The starting design is a 77-residue minibinder set against 2-dehydropantoate 2-reductase from Salmonella typhimurium. Its sheet and helix meet a patch of target strands and loops. Nobody has measured binding here: every structure and outcome is computed.

Target: MKITVLGCGALGQLWLSALCKHGHDVQGWLRVPQPYCSVNLIDTDGSFFNESLTANDPDFLAKSELLLVTLKAWQVSDAVRTLASTLPVTSPILLIHNGMGTIEELQNIQQPMLMGTITHAARRDGNIIIHVANGTTHIGPAREQDGDYSYLADILQGVLPDVAWHNNIRAEMWRKLAVNCVINPLTALWNCPNGELRHHTDEINAICEEVAAVIEREGYHTSADDLRYYVEQVIDSTAENISSMLQDVRAMRHTEIDYITGYLLKRARVHGLAVPENSRLFEMVKRKESEYERSGTGMPRPW

Starting design: RDLSDGVLAQEYIVNHDGKDYTIEFYLFKNDDGTYTMILKVESEDSVFIEEKDFDTGLDAFEYGKSEAEAWEDYYLQ

The predicted pose of the binder on its target:
């Protein structure tokens, strides 16, 4: 299958290495155009994938059967609009990023659009990407007009298992968003691993009550208690992990808060729901982010 | 040995007693499916090279990282 992978960071290299190993025809697409993309990845079995792949070739893009998007949420919309003009109108675009809200920004894209979640753990260590732990990938149609592309789940399952197709992927994305609304802002503000949150039941309960109310208005059945139980299970199973948002804060990088808690706030506003605890956390993370972005360069990054 | 044929996995630069030391290690995938790690510690007037073979890329990487960090700690006191 001919595939362009947009983004060559940890997630991009995870997919590029997996696809290349299984005989797919792949390229990377970097923000700053380059003729090649270096993919250097140690997989969970300890094997080392080392290749220099084609990058940023518009003729390859014009023949691509899939655009796989592995960017941070705030990078997605402008990059997708740019590439969509060259990508065949029949070729699906698969968005895999933390948070939600990019589909609302991309409603006018003609190509089939898919969205998904991934729980594979991968990080950069020096010049090498380490695939730390296997996870799961859940994909489905992004918009009501988007069709059945379950054949992509089968192809991707053969490359980087486990992959599942969901006709109602939004339910899975709301479950993940709820977890991130608890874990990410609290760990980022308290500078702690996920497991420390188990000592803060009142904070978890307050967040989950607000999130469950929004999820119910979005049309998905849940309760605050069921959501809290699920969140606590994730906290326990990832107790030693440093959340992606805390990693961004420690590195003085732009966070995905606008597409996590910010998206929840937007949906709450649409439904006329008050979410004061989530609003407070949003403002605190934005303040922390602004402080180091202002101090570091005097200007935030333009993207 | 041509280090440009390998992958520069990590690089550290430390100043010790007025000299800059560059600490680097490289990974190579061998034709037989084994891996070679080459670590180089270099200053304006000295060079140290360590080479070691491993069954997995992860073992090569973890060894090189541990050795590079030990050299960095030595120079940082």
């Amino acid at each position: 299958m001919k595939i362009t992978v947009l983004g060559c960071g940890a997630l991009g290299q995870l997919w590029l290495s997996a696809l290349c190993k299984h005989g797919h025809d792949v390229q990377g697409w970097l923000r700053v155009p380059q003729p090649y993309c270096s993919v250097n990845l140690i997989d969970t079995d300890g094997s080392f994938f080392n290749e220099s792949l084609t990058a940023n070739d518009p003729d390859f893009l014009a023949k691509s059967e899939l655009l796989l998007v592995t960017l941070k949420a705030w990078q997605v919309s402008d990059a997708v609009r740019t590439l969509a003009s060259t990508l065949p109108v029949t070729s699906p675009i698969l968005l895999i990023h933390n948070g939600m809200g990019t589909i609302e920004e991309l409603q006018n894209i003609q190509q089939p659009m898919l969205m998904g979640t991934i729980t594979h753990a991968a990080r950069r260590d020096g010049n090498i990407i380490i695939h730390v732990a296997n996870g799961t990938t859940h994909i489905g149609p992004a918009r009501e007009q988007d069709g059945d592309y379950s054949y992509l789940a089968d192809i991707l399952q053969g490359v980087l298992p486990d992959v599942a197709w969901h006709n109602n992927i939004r339910a899975e994305m709301w479950r993940k968003l709820a977890v991130n609304c608890v874990i990410n802002p609290l760990t980022a503000l308290w500078n702690c691993p996920n497991g420390e949150l188990r000592h803060h039941t009142d904070e978890i309960n307050a967040i989950c009550e607000e999130v469950a109310a929004v999820i119910e208005r979005e049309g998905y059945h849940t309760s605050a208690d069921d959501l809290r139980y699920y969140v606590e299970q994730v906290i326990d199973s990832t107790a030693e992990n440093i959340s992606s948002m805390l990693q961004d804060v420690r590195a003085m990088r732009h966070t995905e808060i606008d597409y996590i808690t910010g998206y929840l706030l937007k949906r709450a506003r649409v439904h006329g729901l008050a979410v004061p605890e989530n609003s407070r956390l949003f403002e605190m993370v934005k303040r922390k982010e602004s402080e180091y972005e202002r101090s570091g360069t005097g200007m935030p990054r333009p993207w | 040995r041509d280090l440009s044929d390998g992958v520069l996995a990590q690089e550290y630069i430390v100043n010790h007693d007025g000299k800059d030391y560059t600490i680097e290690f490289y990974l190579f995938k061998n034709d037989d499916g084994t891996y070679t790690m080459i670590l180089k510690v270099e200053s304006e007037d000295s060079v140290f090279i360590e080479e070691k073979d491993f069954d997995t890329g992860l073992d090569a990487f973890e060894y090189g990282k541990s050795e590079a960090e030990a050299w960095e700690d030595y120079y940082l006191q």

The binder's first strand forms backbone hydrogen bonds with target N127, while the start of its helix does the same with target G46. Binder V7, L27 and Y35 gather around target F48. From the helix, binder F61 rests against target I42, I128 and I130, and binder K65 makes a salt bridge with target D125. Substitutions always refer to the binder, and each step is compared with the current lead, initially this design.

## Step 1: Q10D and N15E

Would a variant with Q10D and N15E be preferred over the starting design?

Result: Yes, it is predicted to bind better and becomes the current lead. On the first strand, Q10 hydrogen-bonds to target D125, whereas D10 lies against target G126 and brings its negative charge close to D125. Position 15 has no lasting target contact either way. Trading a hydrogen bond for like charges would normally hurt, so the contacts do not explain the gain.

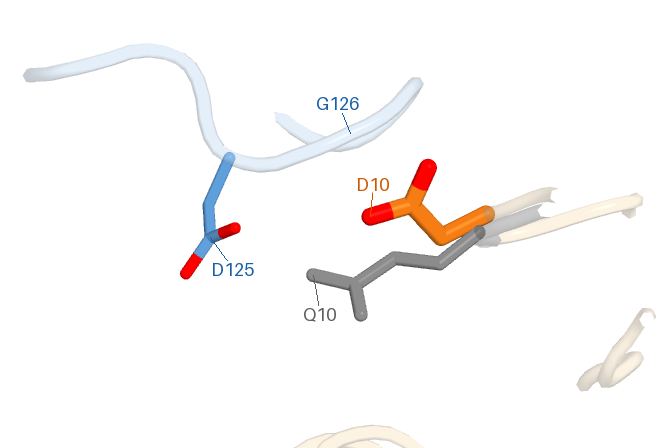
Q10D, with the old side chain in gray, the new one in orange, and target D125 and G126 in blue. The close-ups each come from a single predicted structure, whose polar contacts are dashed; the text follows the consensus of the predictions, so the two can differ.

## Step 2: L8D and F61Y

Would L8D with F61Y strengthen the binder's grip?

Result: No, the predicted grip is far weaker. Position 8 keeps its hydrogen bond to target N127. Y61 retains the phenylalanine's contacts and adds hydrogen bonds to the side chain and backbone of target D125. Those bonds may not repay the cost of taking a hydroxyl out of water, though L8D could also be responsible.

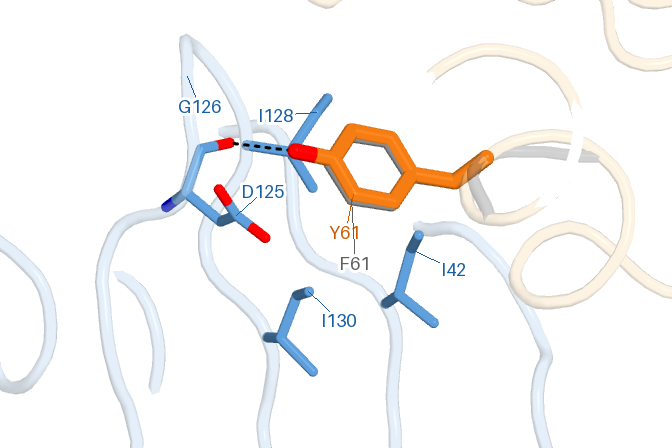
F61Y among target I42, D125, I128 and I130.

## Step 3: F48Y

Does F48Y damage the interface?

Result: No, predicted binding holds about level, and the current lead stays. This is the binder's own F48, on its fourth strand. Neither ring makes steady contact with the target, which probably explains why the added hydroxyl matters so little.

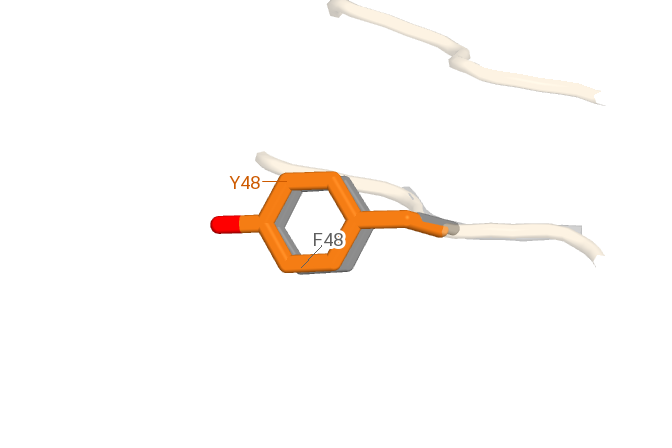
Binder F48Y, with no target residue near enough to draw.

## Step 4: L27F and K65V

Do L27F and K65V reduce the binder's hold?

Result: Yes, the predicted hold drops sharply, and the variant cannot be placed reliably. In the current lead, second-strand L27 touches target F48, and K65 pairs with target D125. Valine cannot form that salt bridge, and phenylalanine may crowd the sheet's contact, but both explanations are tentative.

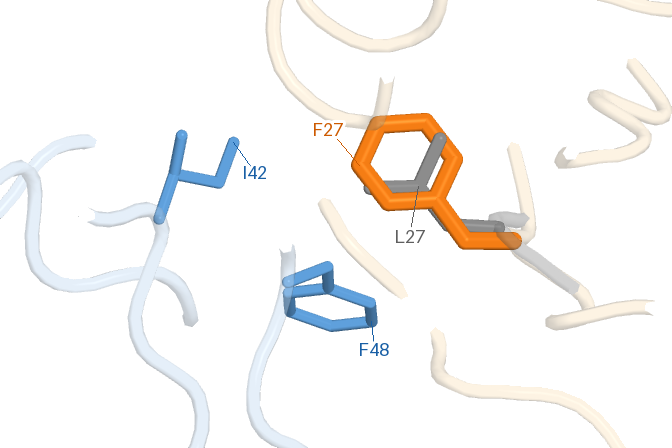
L27F beside target I42 and F48.

## Step 5: A9F and K29M

Would A9F with K29M engage the target better?

Result: No, the current lead is predicted to bind far better, and the variant's position is uncertain. A9 sits against target I128 while its backbone bonds to target N127; K29, on the second strand, only grazes target F48. A ring in place of alanine's methyl could push the backbones apart, although K29M cannot be cleared.

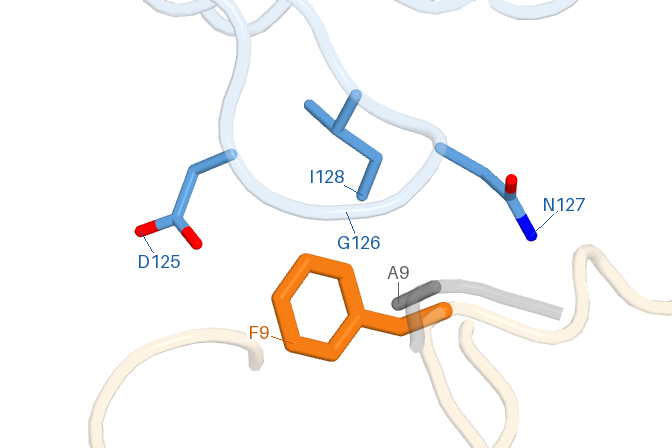
A9F near target D125, G126, N127 and I128.

## Step 6: A9H and F61L

Would A9H and F61L tighten the grip?

Result: No, the modelled grip is much weaker, with no dependable binding arrangement. Histidine again puts a ring where alanine fits against target I128. Leucine stays hydrophobic but offers less surface than F61 to span the target's three isoleucines. Crowding, lost packing or both could be at work.

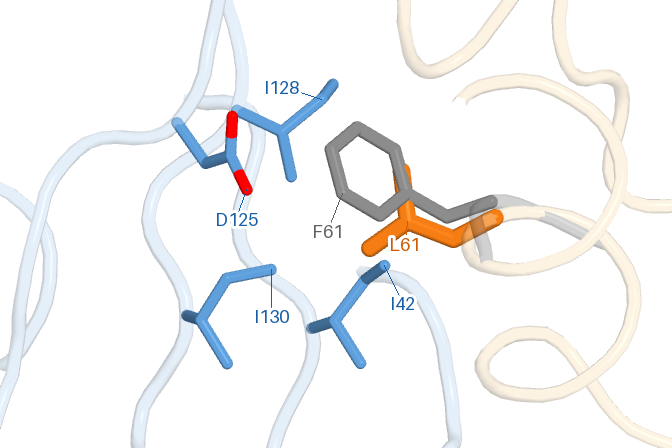
F61L, with the variant laid onto the earlier design's pose, beside target I42, D125, I128 and I130.

## Step 7: D10T and F61Y

Does the interface suffer from D10T with F61Y?

Result: Yes, predicted binding suffers badly, and where the variant sits is unclear. Threonine removes the like charge near target D125 but puts a branched side chain beside target G126. Tyrosine again brings a polar group to a largely hydrophobic patch. Suspicion of F61Y grows, without isolating it.

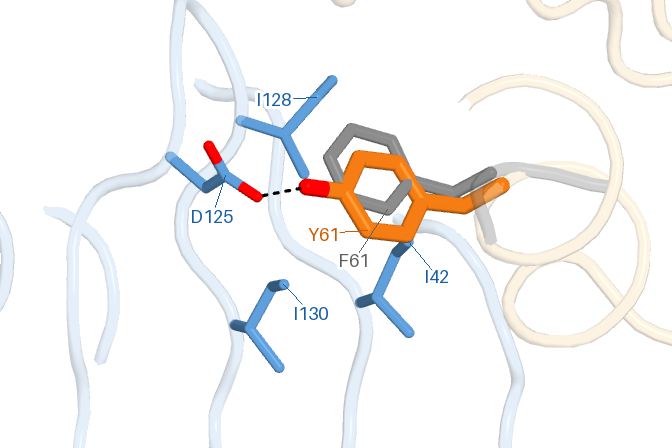
F61Y with target I42, D125, I128 and I130.

## Step 8: D10L and L27V

Do D10L and L27V loosen the hold?

Result: Yes, the computed hold is far looser. L10 loses the aspartate's contact with target G126 and finds no steady replacement. The shorter V27 still reaches target F48, and binder K65 gains packing against target D125. Relieving the charge repulsion is apparently not enough to offset a poorer fit at one or both positions.

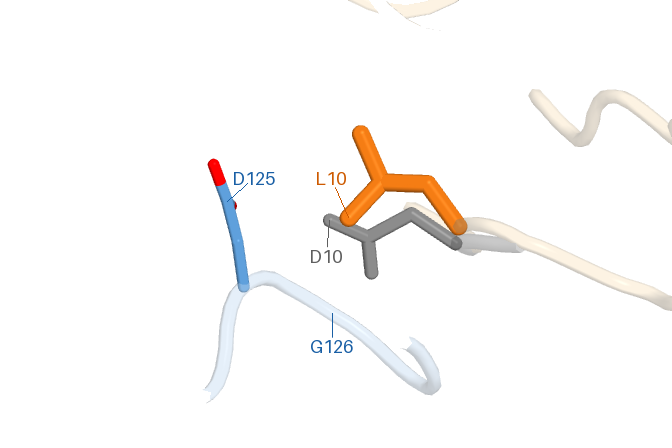
D10L beside target D125 and G126.

## Step 9: E62N and L76N

Would the variant carrying E62N and L76N be the preferred binder?

Result: Yes, it is predicted to bind better and takes over as the current lead. Both positions are on the helix, and neither has a persistent target contact before or after. One substitution removes a negative charge and the other a hydrophobic side chain. Any benefit is presumably indirect, and cannot be assigned to either alone.

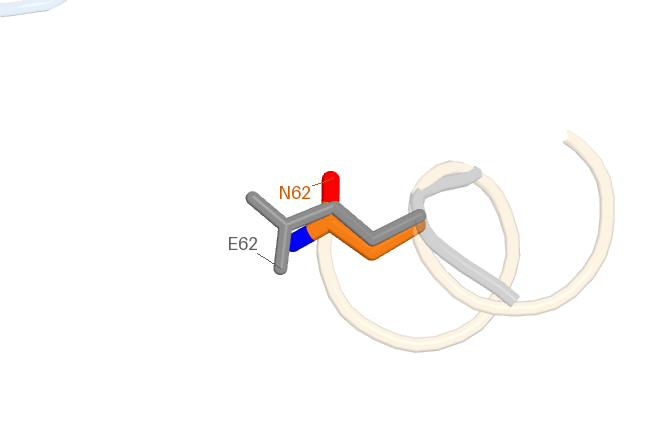
E62N, with no target residue close enough to show.

## Step 10: D10E and L58F

Would D10E with L58F firm up the grip?

Result: No, the predicted grip weakens greatly. E10 keeps both the contact with target G126 and the like charge near D125. Near the start of the helix, F58 still touches target I42 and G46 but loses the leucine's backbone hydrogen bond to G46. The larger side chain may fit poorly here, though the longer glutamate could contribute.

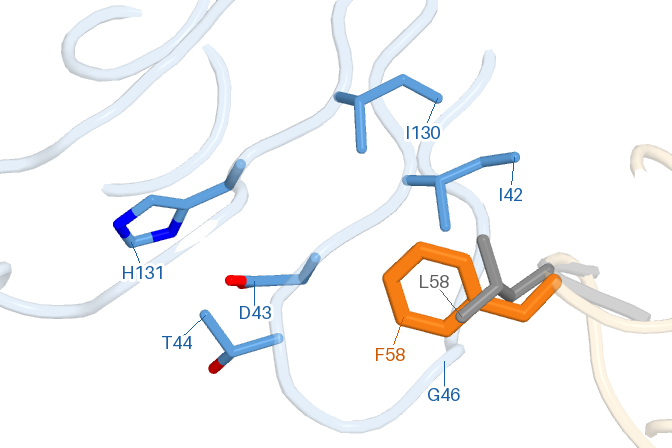
L58F near target I42, G46 and I130.

## Step 11: Y63W

Does Y63W harm the interface?

Result: No, it is predicted to benefit binding, and this variant becomes the current lead. Neither aromatic side chain at this helix position makes steady contact with the target. The larger tryptophan might settle the binder's own fold, but the interface contacts offer no explanation.

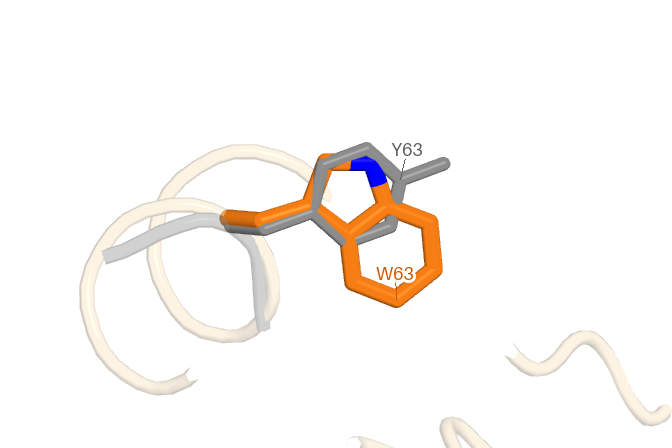
Y63W, with no target residue within drawing range.

## Step 12: K65D

Does K65D reduce how well the binder holds on?

Result: Yes, the predicted hold is greatly reduced, and no trustworthy placement emerges. K65 both lies against target D125 and forms a salt bridge with it. Aspartate is shorter and reverses the charge, in a region that already holds binder D10. As a lone substitution, this ties the loss to position 65, most likely through the missing charge pair and added repulsion.

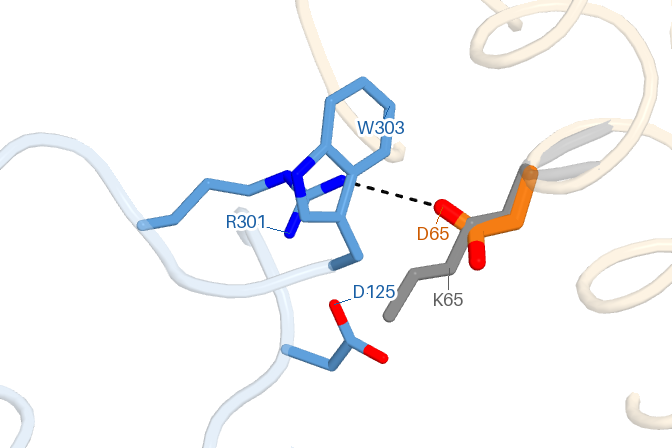
K65D with target D125, R301 and W303.

## Step 13: L8Q and L27Y

Would L8Q with L27Y be preferred over the current lead?

Result: No, the current lead is predicted to bind much better. Q8 preserves the hydrogen bond to target N127. Y27 keeps contact with target F48 and also reaches I128, but binder L58 loses its packing against target G46. The bigger ring may gain one contact by disturbing another, although L8Q could share the blame.

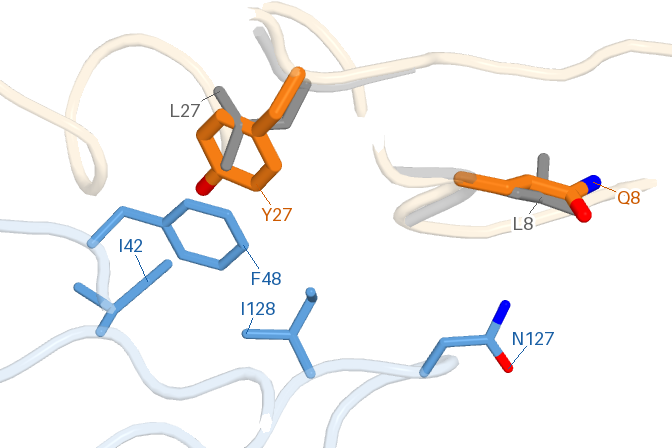
L27Y and L8Q with target I42, F48, N127 and I128.

## Step 14: V7S and D10N

Would V7S and D10N strengthen the grip?

Result: No, the modelled grip is far weaker. First-strand V7 rests against target F48 and N50; S7 still touches F48 and hydrogen-bonds to target N40 and N50. N10 keeps the contact with target G126 without the like charge. Both changes look attractive, so the contacts leave the loss unexplained, though valine's hydrophobic surface and preference for strands may be missed.

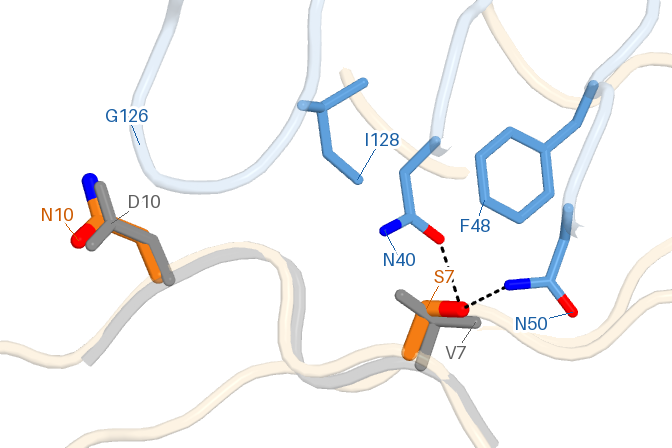
V7S and D10N among target N40, F48, N50, G126 and I128.

## Step 15: L8A and F61Y

Do L8A and F61Y damage the interface?

Result: Yes, predicted binding suffers heavily. A8 retains the backbone bond to target N127, and Y61 again adds hydrogen bonds to target D125 while keeping its packing. Tyrosine here has now lost with three different partners, making it a likely culprit. However, every replacement of L8 has also appeared in a losing pair.

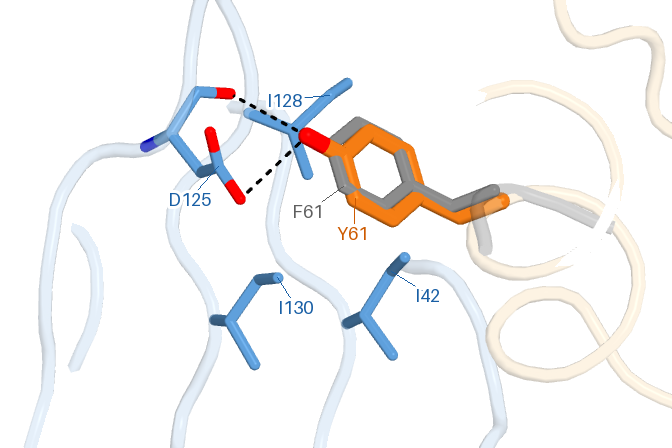
F61Y against target I42, D125, I128 and I130.

## Step 16: K29L and L58Y

Do K29L and L58Y weaken the hold?

Result: Yes, the computed hold falls steeply. L29 gives up the lysine's faint contact with target F48. Y58 keeps the contacts with target I42 and G46, including the backbone hydrogen bond. Losing that bond therefore cannot explain both aromatic variants at position 58; bulk or the accompanying substitutions might.

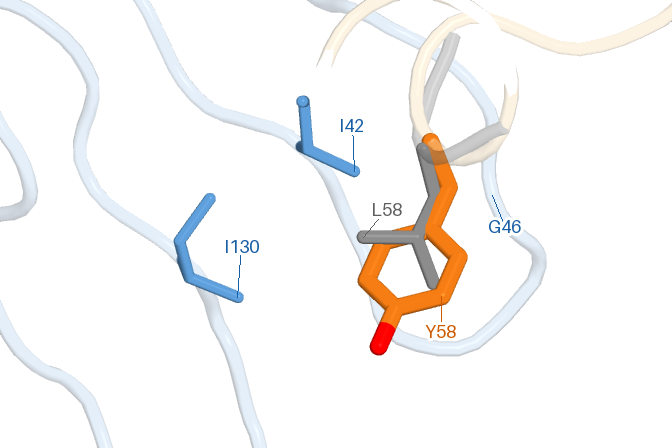
L58Y beside target I42, G46 and I130.

## What this target wants

The best design comes from step 11 and carries Q10D, N15E, E62N, Y63W and L76N. It is predicted to bind far better than the start, with a confidently modelled interface, although only position 10 among these makes steady target contact.

Final design: RDLSDGVLADEYIVEHDGKDYTIEFYLFKNDDGTYTMILKVESEDSVFIEEKDFDTGLDAFNWGKSEAEAWEDYYNQ

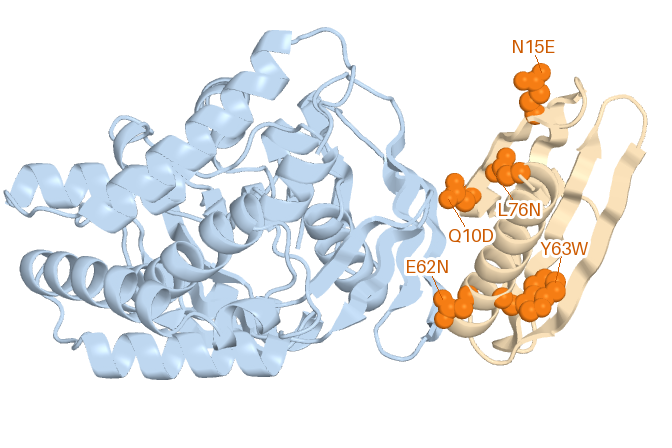
The final complex, with the target in pale blue, the binder in pale orange and the changed side chains as orange spheres.

The predictions favor preserving two backbone anchors: binder L8 and A9 at target N127, and binder G57 and L58 at target G46. Around them, they favor a small alanine at 9, phenylalanine at 61 across the target's isoleucines, and medium-sized hydrophobic residues at 7, 27 and 58. Binder Y35, never varied, both touches target F48 and bonds to its backbone.

The clearest side-chain preference is a positive lysine at 65 facing target D125. Aspartate at 10 is also worth keeping despite its charge, since no variant replacing it comes out ahead.

The predictions argue against an acid at 65 and, less firmly because the substitutions came in pairs, against rings at 9, 27 or 58, tyrosine or leucine at 61, serine at 7, and replacing L8. Extra hydrogen bonds do not reliably help, and positions away from the interface, such as 63, deserve attention too.